The target was a flavin reductase from Krasilnikovia cinnamomea, or possibly one domain of it.

Target sequence: MTASSPDEHVGQRPTWLCRACAQPWPCPDARRELLQEFQGFTSVLTIYLSAQMCEAIQDFALHHDAPPPNLYQRFLGWVRSPESGEEPSA

Starting minibinder sequence: KIKKRLKKKLNGEVLKYALRKIVKKAKKLLKKYKDKDDSTTHQDLKRALKFLREMLKDVMRRERKKRRKRRKKQ

A model of the two together, with the target as the first chain:
């Protein structure tokens, strides 16, 4: 009996760590799932992720002194190159 | 949820509304971080805001054309 798909790669607030793998969200699996879910509509995915980045910045400000650097790269930098098949794990 | 509405993309008015809300929040946060000298967060927000504003402009232009076309056909 699982509550809400413990394997689901979603960001937990306020830390924005992935619920399934504890990597910074969007983790590699979340990115893959999002690209598949928004197949053909990457500009819409970018809009969604921009909203999530803003929520994360807000959460970090409430619970930490400063947001981590490179949040644009983390949330958005990987979206515009799905055709290269590059994983942003490095 | 906002992801669900954006994923549908079936109604330009819904997309426009979502974009306006996101742009509003990003601008508010950007103001908050402009006063912090060492924060890279305002640059991250500026990049996202620039993209979102361009998308909002494009969506508004496309939806105006679609609404005029549909009314003319009737």
């Amino acid at each position: 009996m699982t509550a809400s798909s413990p394997d689901e790669h979603v960001g937990q607030r306020p830390t924005w760590l992935c619920r399934a793998c504890a990597q910074p969200w969007p983790c590699p699996d979340a990115r893959r799932e999002l690209l598949q879910e928004f197949q053909g509509f990457t500009s819409v995915l970018t809009i969604y992720l921009s909203a999530q980045m803003c929520e994360a910045i807000q959460d970090f400000a409430l619970h930490h002194d400063a947001p981590p650097p490179n949040l644009y790269q983390r949330f958005l930098g990987w979206v515009r190159s799905p055709e290269s098949g590059e994983e942003p794990s490095a | 949820k906002i992801k669900k509405r954006l994923k549908k993309k079936l109604n330009g008015e819904v997309l426009k509304y979502a974009l306006r809300k996101i742009v509003k929040k990003a601008k508010k946060l950007l103001k908050k971080y402009k006063d912090k000298d060492d924060s890279t967060t305002h640059q991250d927000l500026k990049r996202a805001l620039k993209f979102l504003r361009e998308m909002l402009k494009d969506v508004m232009r496309r939806e105006r054309k679609k609404r005029r076309k549909r009314r003319k056909k009737q």

Every structure and every judgment about binding that follows was predicted by computation, not measured.

The first step was R47M, in the binder's third helix, where Arg47 lay against the target's Tyr72. The mutation was predicted to be neutral, and the starting design remained the incumbent. Met47 rested on the same ring, suggesting that the contact relied on the side chain's aliphatic stretch more than on its charge.

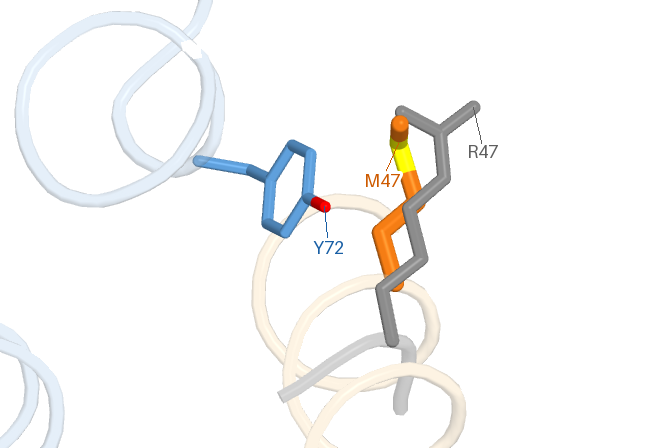
R47M beside the target's Tyr72, with the old side chain in gray, the new one in orange and target residues in blue. Here and below, any dashes link polar atoms that lie close in one sampled model; a bond that most other predictions lack is treated as absent in the text.

The second step combined L52Y and M55Q in the same helix. Leu52 had touched the target's Ile47 and Ser50, and Met55 its Ser43 and Ile47. Predicted affinity decreased sharply, and the pair was dropped. The variant could not be placed reliably on the target. A bulky phenol and a polar amide might each sit poorly beside Ile47, but their effects could not be separated.

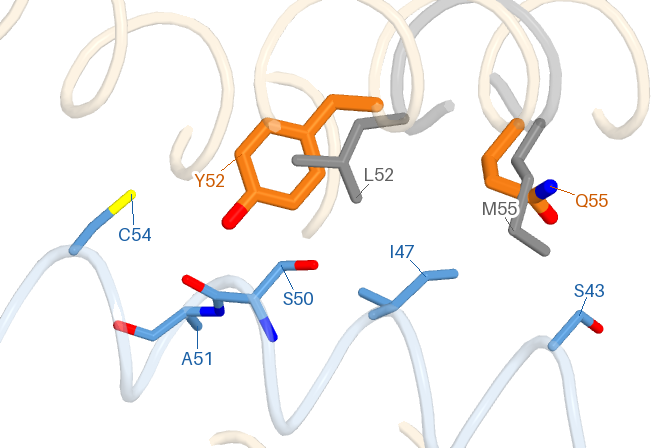
L52Y and M55Q, with the target's Ser43, Ile47, Ser50, Ala51 and Cys54.

Next came A26S and M55W. The binder's Ala26, in the second helix, only grazed the target's Cys54, while Met55 lay on Ser43 and Ile47. Together they were predicted to destabilize the complex severely and were not kept. No trustworthy binding mode emerged. The indole may have been too large for the site, or the serine may have weakened its helix.

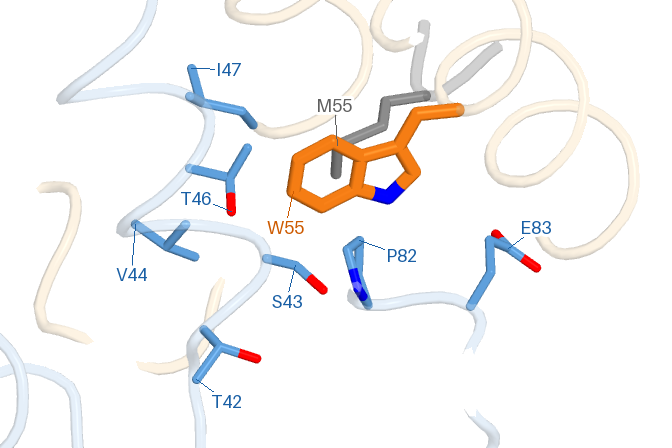
M55W, with target residues including Ser43, Thr46 and Ile47.

Step four paired K3L with K36R. Lys3, in the binder's first helix, lay against the target's Glu37, Phe38 and Tyr48 and formed a salt bridge with Glu37; Lys36, in a loop, had no consistent partner. The variant ranked level with the incumbent, which stayed. Leu3 touched Glu37, Phe38 and Phe41 and made a backbone hydrogen bond to Glu37, while Arg36 just brushed the target's Asp65. The new packing may have offset the lost salt bridge.

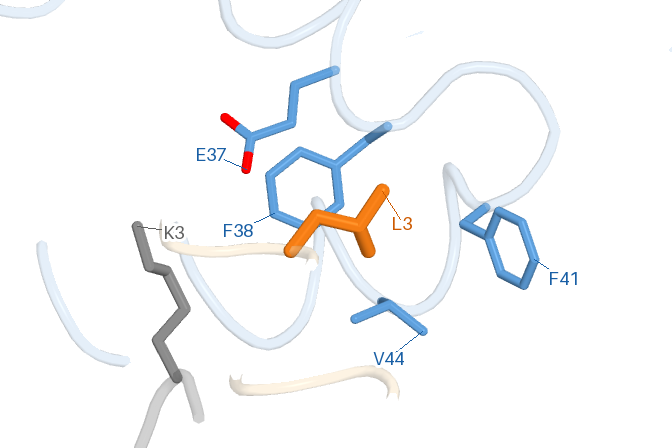
K3L, with the old binder laid onto the new pose, near the target's Glu37, Phe38, Phe41 and Val44.

In step five, K25R was tried with R47M. Lys25, in the binder's second helix, rested on the target's Cys54 and paired with Glu55, and Arg47 lay on Tyr72. Predicted affinity increased, and this design became the incumbent. Arg25 kept the Cys54 contact and the salt bridge, packed against Glu55 and added a hydrogen bond to Gln58; Met47 stayed on Tyr72. Since R47M alone had been neutral, the gain probably came from the arginine, whose guanidinium can engage neighboring polar side chains at once.

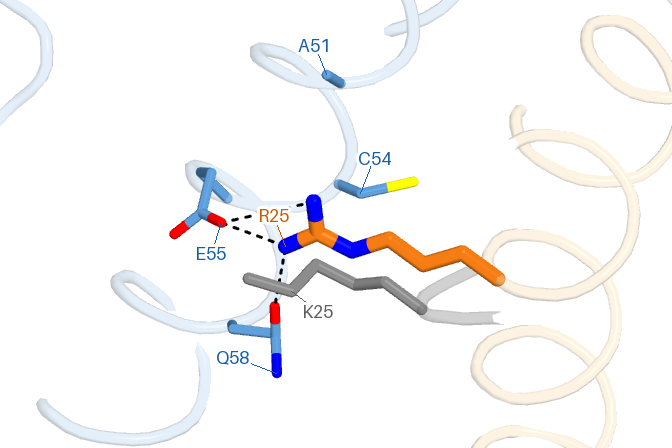
K25R, with the target's Ala51, Cys54, Glu55 and Gln58.

Step six introduced K9L and L45A. The binder's Lys9, in a loop, leaned on the target's Phe41, and its Leu45, in the third helix, on Ile57. The variant ranked far lower and was discarded. Its position on the target was too uncertain to read contacts from. Shortening the leucine could have left a cavity beside Ile57, although K9L may also have contributed.

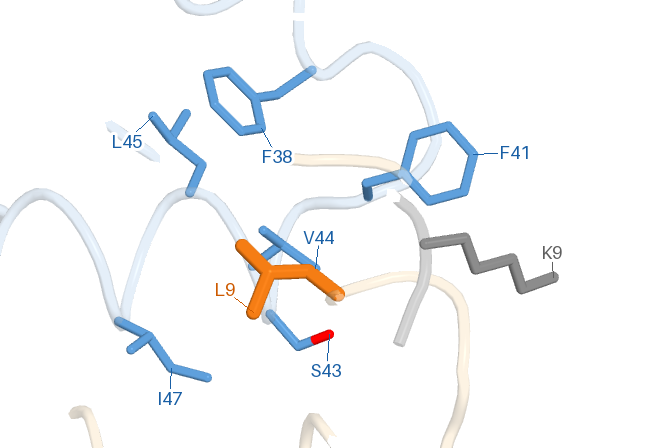
K9L, with the variant laid onto the earlier design's pose, near target residues including Phe38, Phe41 and Val44.

L6V and L45F followed. Leu6, in the binder's first helix, touched the target's Tyr48, and Leu45 still met Ile57. This pair was expected to reduce affinity greatly, so the incumbent stood. Again there was no dependable model of the complex. Position 45 may need a side chain close to leucine in size, but valine's shorter reach and weaker helix preference at position 6 could equally have been responsible.

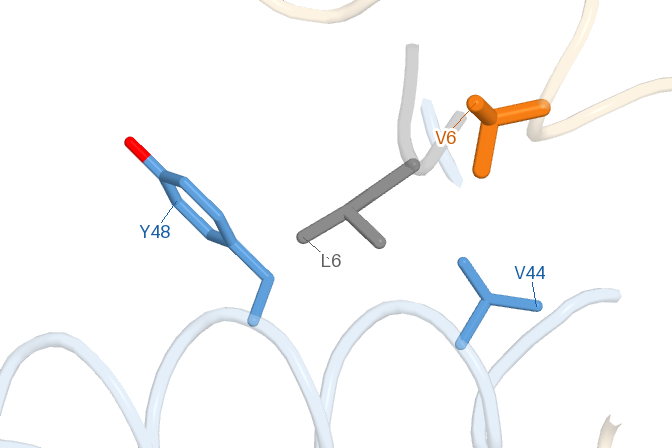
L6V, with the variant laid onto the earlier design's pose, near the target's Val44 and Tyr48.

Step eight made a single mutation, I22L, where the binder's second helix rested on the target's Ser50 and Ala51. It was predicted to be deleterious and was not retained. Leu22 kept those partners and also reached Ile47, so the contacts did not explain the loss. Its forked end may have fitted awkwardly against these small residues.

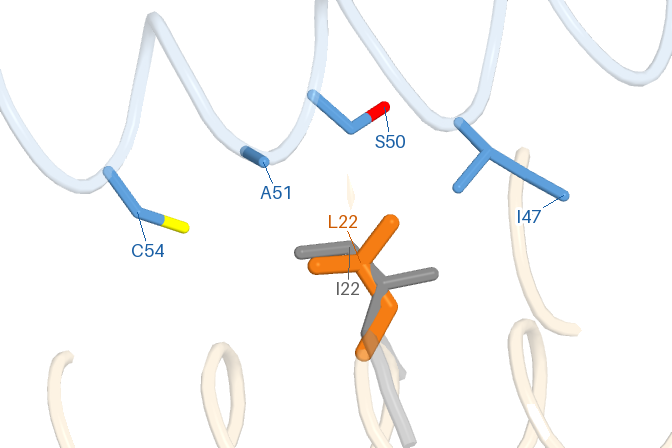
I22L, with the target's Ile47, Ser50, Ala51 and Cys54.

Step nine tried I22M at the same position, again replacing the isoleucine that lay on Ser50 and Ala51. The mutation was predicted to stabilize the complex and was carried forward. Met22 touched the target's Ile47, Ser50 and Ala51, just as leucine had, so the difference was presumably one of shape: an unbranched, flexible chain can settle closely onto a shallow surface. Elsewhere, the binder's Lys7 gained a hydrogen bond to the backbone of Glu37 and a contact with Phe41.

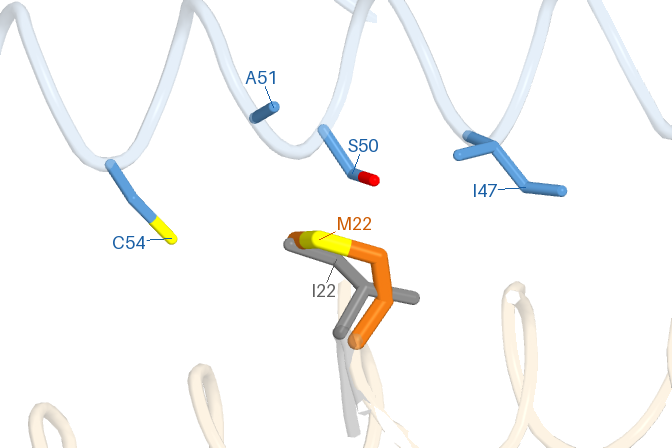
I22M, with the target's Ile47, Ser50, Ala51 and Cys54.

Step ten combined M22L with F51M. Met22 covered the target's Ile47, Ser50 and Ala51, while Phe51, in the binder's third helix, spread across Thr46, Tyr72, Leu76, Val79 and Arg80. The result ranked lower, and the incumbent was unchanged. Leu22 had the same partners as methionine, but Met51 no longer reached Val79 or Arg80. Losing the broad ring may have mattered, though leucine's earlier showing at position 22 could account for the decline by itself.

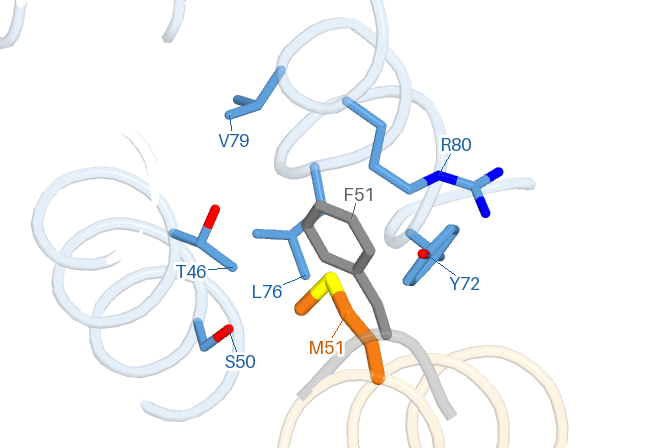
F51M, with the target's Thr46, Ser50, Tyr72, Leu76, Val79 and Arg80.

Step eleven, R25N, replaced the binder arginine that touched the target's Cys54, paired with Glu55 and hydrogen-bonded to Gln58. Predicted affinity decreased steeply, and the arginine stayed. Asn25 made no lasting contact with the target. Being short and uncharged, it apparently could neither span the gap nor complement the glutamate.

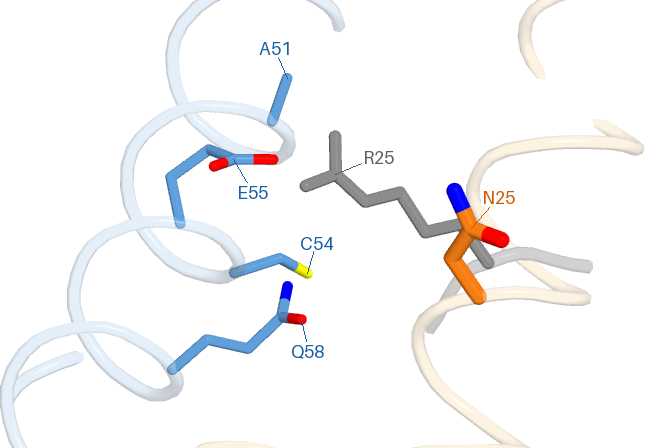
R25N, with the target's Ala51, Cys54, Glu55 and Gln58.

In step twelve, L19F was combined with A48L. Leu19, in the binder's second helix, lay on the target's Ile47, and Ala48, in the third, on Met53. The pair was expected to enhance affinity, and both mutations entered the incumbent. Phe19 now reached Ser43 as well as Ile47, and Leu48 reached Ser50 as well as Met53. The larger hydrophobic side chains plausibly filled spare room along this target helix, but neither was tested alone.

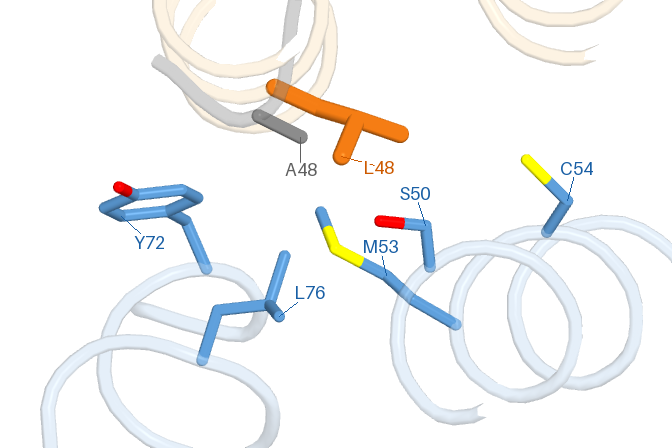
A48L, with the target's Ser50, Met53, Cys54, Tyr72 and Leu76.

Step thirteen brought L6I and M22F. The binder's Leu6 sat against the target's Val44 and Tyr48, and its Met22 against Ser50 and Ala51. The combination was predicted to be deleterious and was set aside. Ile6 exchanged its former partners for Phe38, while Phe22 touched Ile47 and Ala51 but lost Ser50. A rigid ring at 22 may have fitted less well than methionine, or the beta-branched isoleucine may have shifted the first helix.

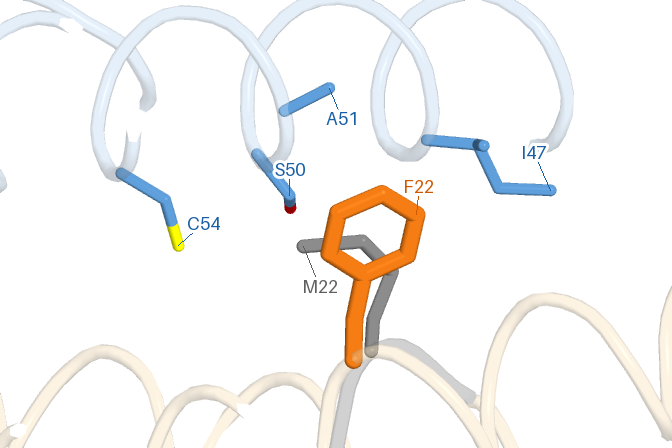
M22F, with the target's Ile47, Ser50, Ala51 and Cys54.

R25Y and L48T came next. The binder's Arg25 engaged the target's Cys54, Glu55 and Gln58, and its Leu48 lay on Ser50 and Met53. Predicted affinity decreased, so neither was adopted. Tyr25 still touched Cys54 and hydrogen-bonded to Glu55 and Gln58, but could not form a salt bridge. Thr48 kept Met53 and traded Ser50 for Leu76. Either the lost charge or the smaller, more polar residue at 48 could have been the cause.

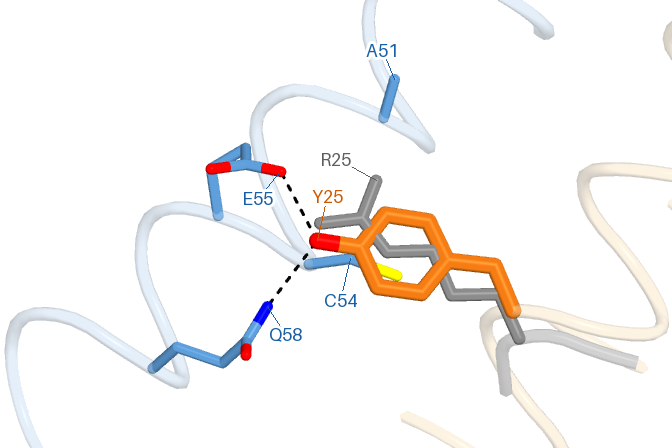
R25Y, with the target's Ala51, Cys54, Glu55 and Gln58.

Step fifteen was L52A, at a binder leucine that by then only skimmed the target's Ser50. Affinity was predicted to be essentially unchanged, and the incumbent was kept. Ala52 had no steady partner on the target. The leucine seemed to contribute little in this design, so removing its bulk cost little.

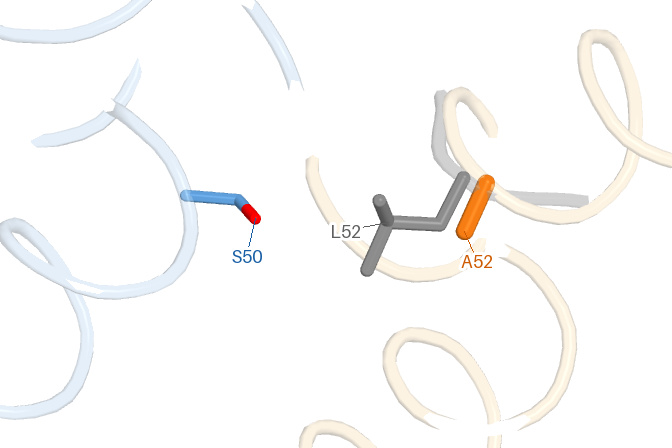
L52A, with the target's Ser50.

Step sixteen, M55D, altered the binder methionine that rested on the target's Ser43. It was predicted to destabilize the complex and was not kept. Asp55 gave up Ser43 for a hydrogen bond to Thr46 and a salt bridge with Arg80. These polar interactions may not have repaid the lost packing and the cost of stripping water from a carboxylate.

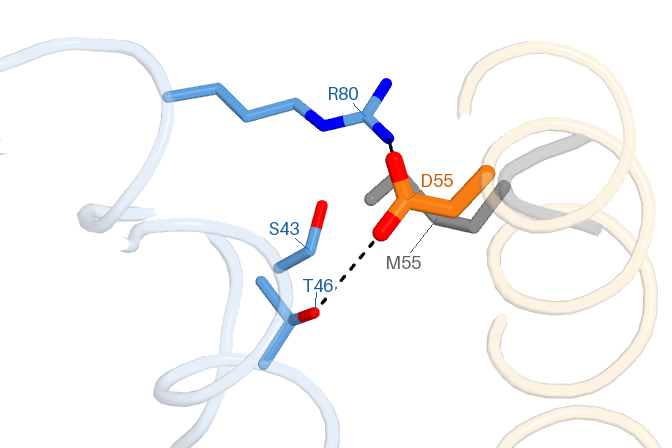
M55D, with the target's Ser43, Thr46 and Arg80.

The best design overall was the incumbent from step twelve, carrying L19F, I22M, K25R, R47M and A48L. It ranked far higher than the starting design, and its interface was predicted with confidence.

Final sequence: KIKKRLKKKLNGEVLKYAFRKMVKRAKKLLKKYKDKDDSTTHQDLKMLLKFLREMLKDVMRRERKKRRKRRKKQ

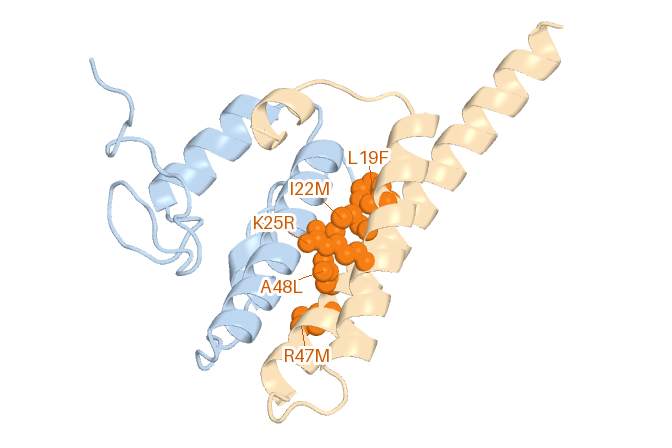
The whole final complex, with the target in pale blue, the binder in pale orange and the side chains that differ from the start as orange spheres.

The predictions favored a binder that covered the target helix from Ser43 to Gln58 with well-fitted hydrophobic side chains and met its polar patch with a long cation. The clearest preferences were flexible methionine at binder position 22, over the target's Ser50 and Ala51, and arginine at 25, against Glu55 and Gln58. Phe19 over the target's Ile47 and Leu48 over its Met53 were favored as a pair.

Around these, the best model kept the binder's Leu6 on Val44 and Tyr48, Leu45 on Ile57, Phe51 across Thr46, Tyr72, Leu76 and Arg80, and Met55 on Ser43, though only the last was varied alone. The binder's Asp44, never mutated, hydrogen-bonded to the backbone of the target's Leu71 and Tyr72. There was latitude for arginine or methionine at binder position 47, lysine or leucine at 3, and leucine or alanine at 52.

The predictions argued against leucine at 22, a short neutral residue at 25 and an acid at 55. Less certainly, because they came in pairs, they disfavored beta-branching at 6, a ring at 22, resizing Leu45, and glutamine or tryptophan at 55. An added contact or salt bridge did not by itself raise predicted affinity; the shape and chemistry of the side chain apparently had to suit the site as well.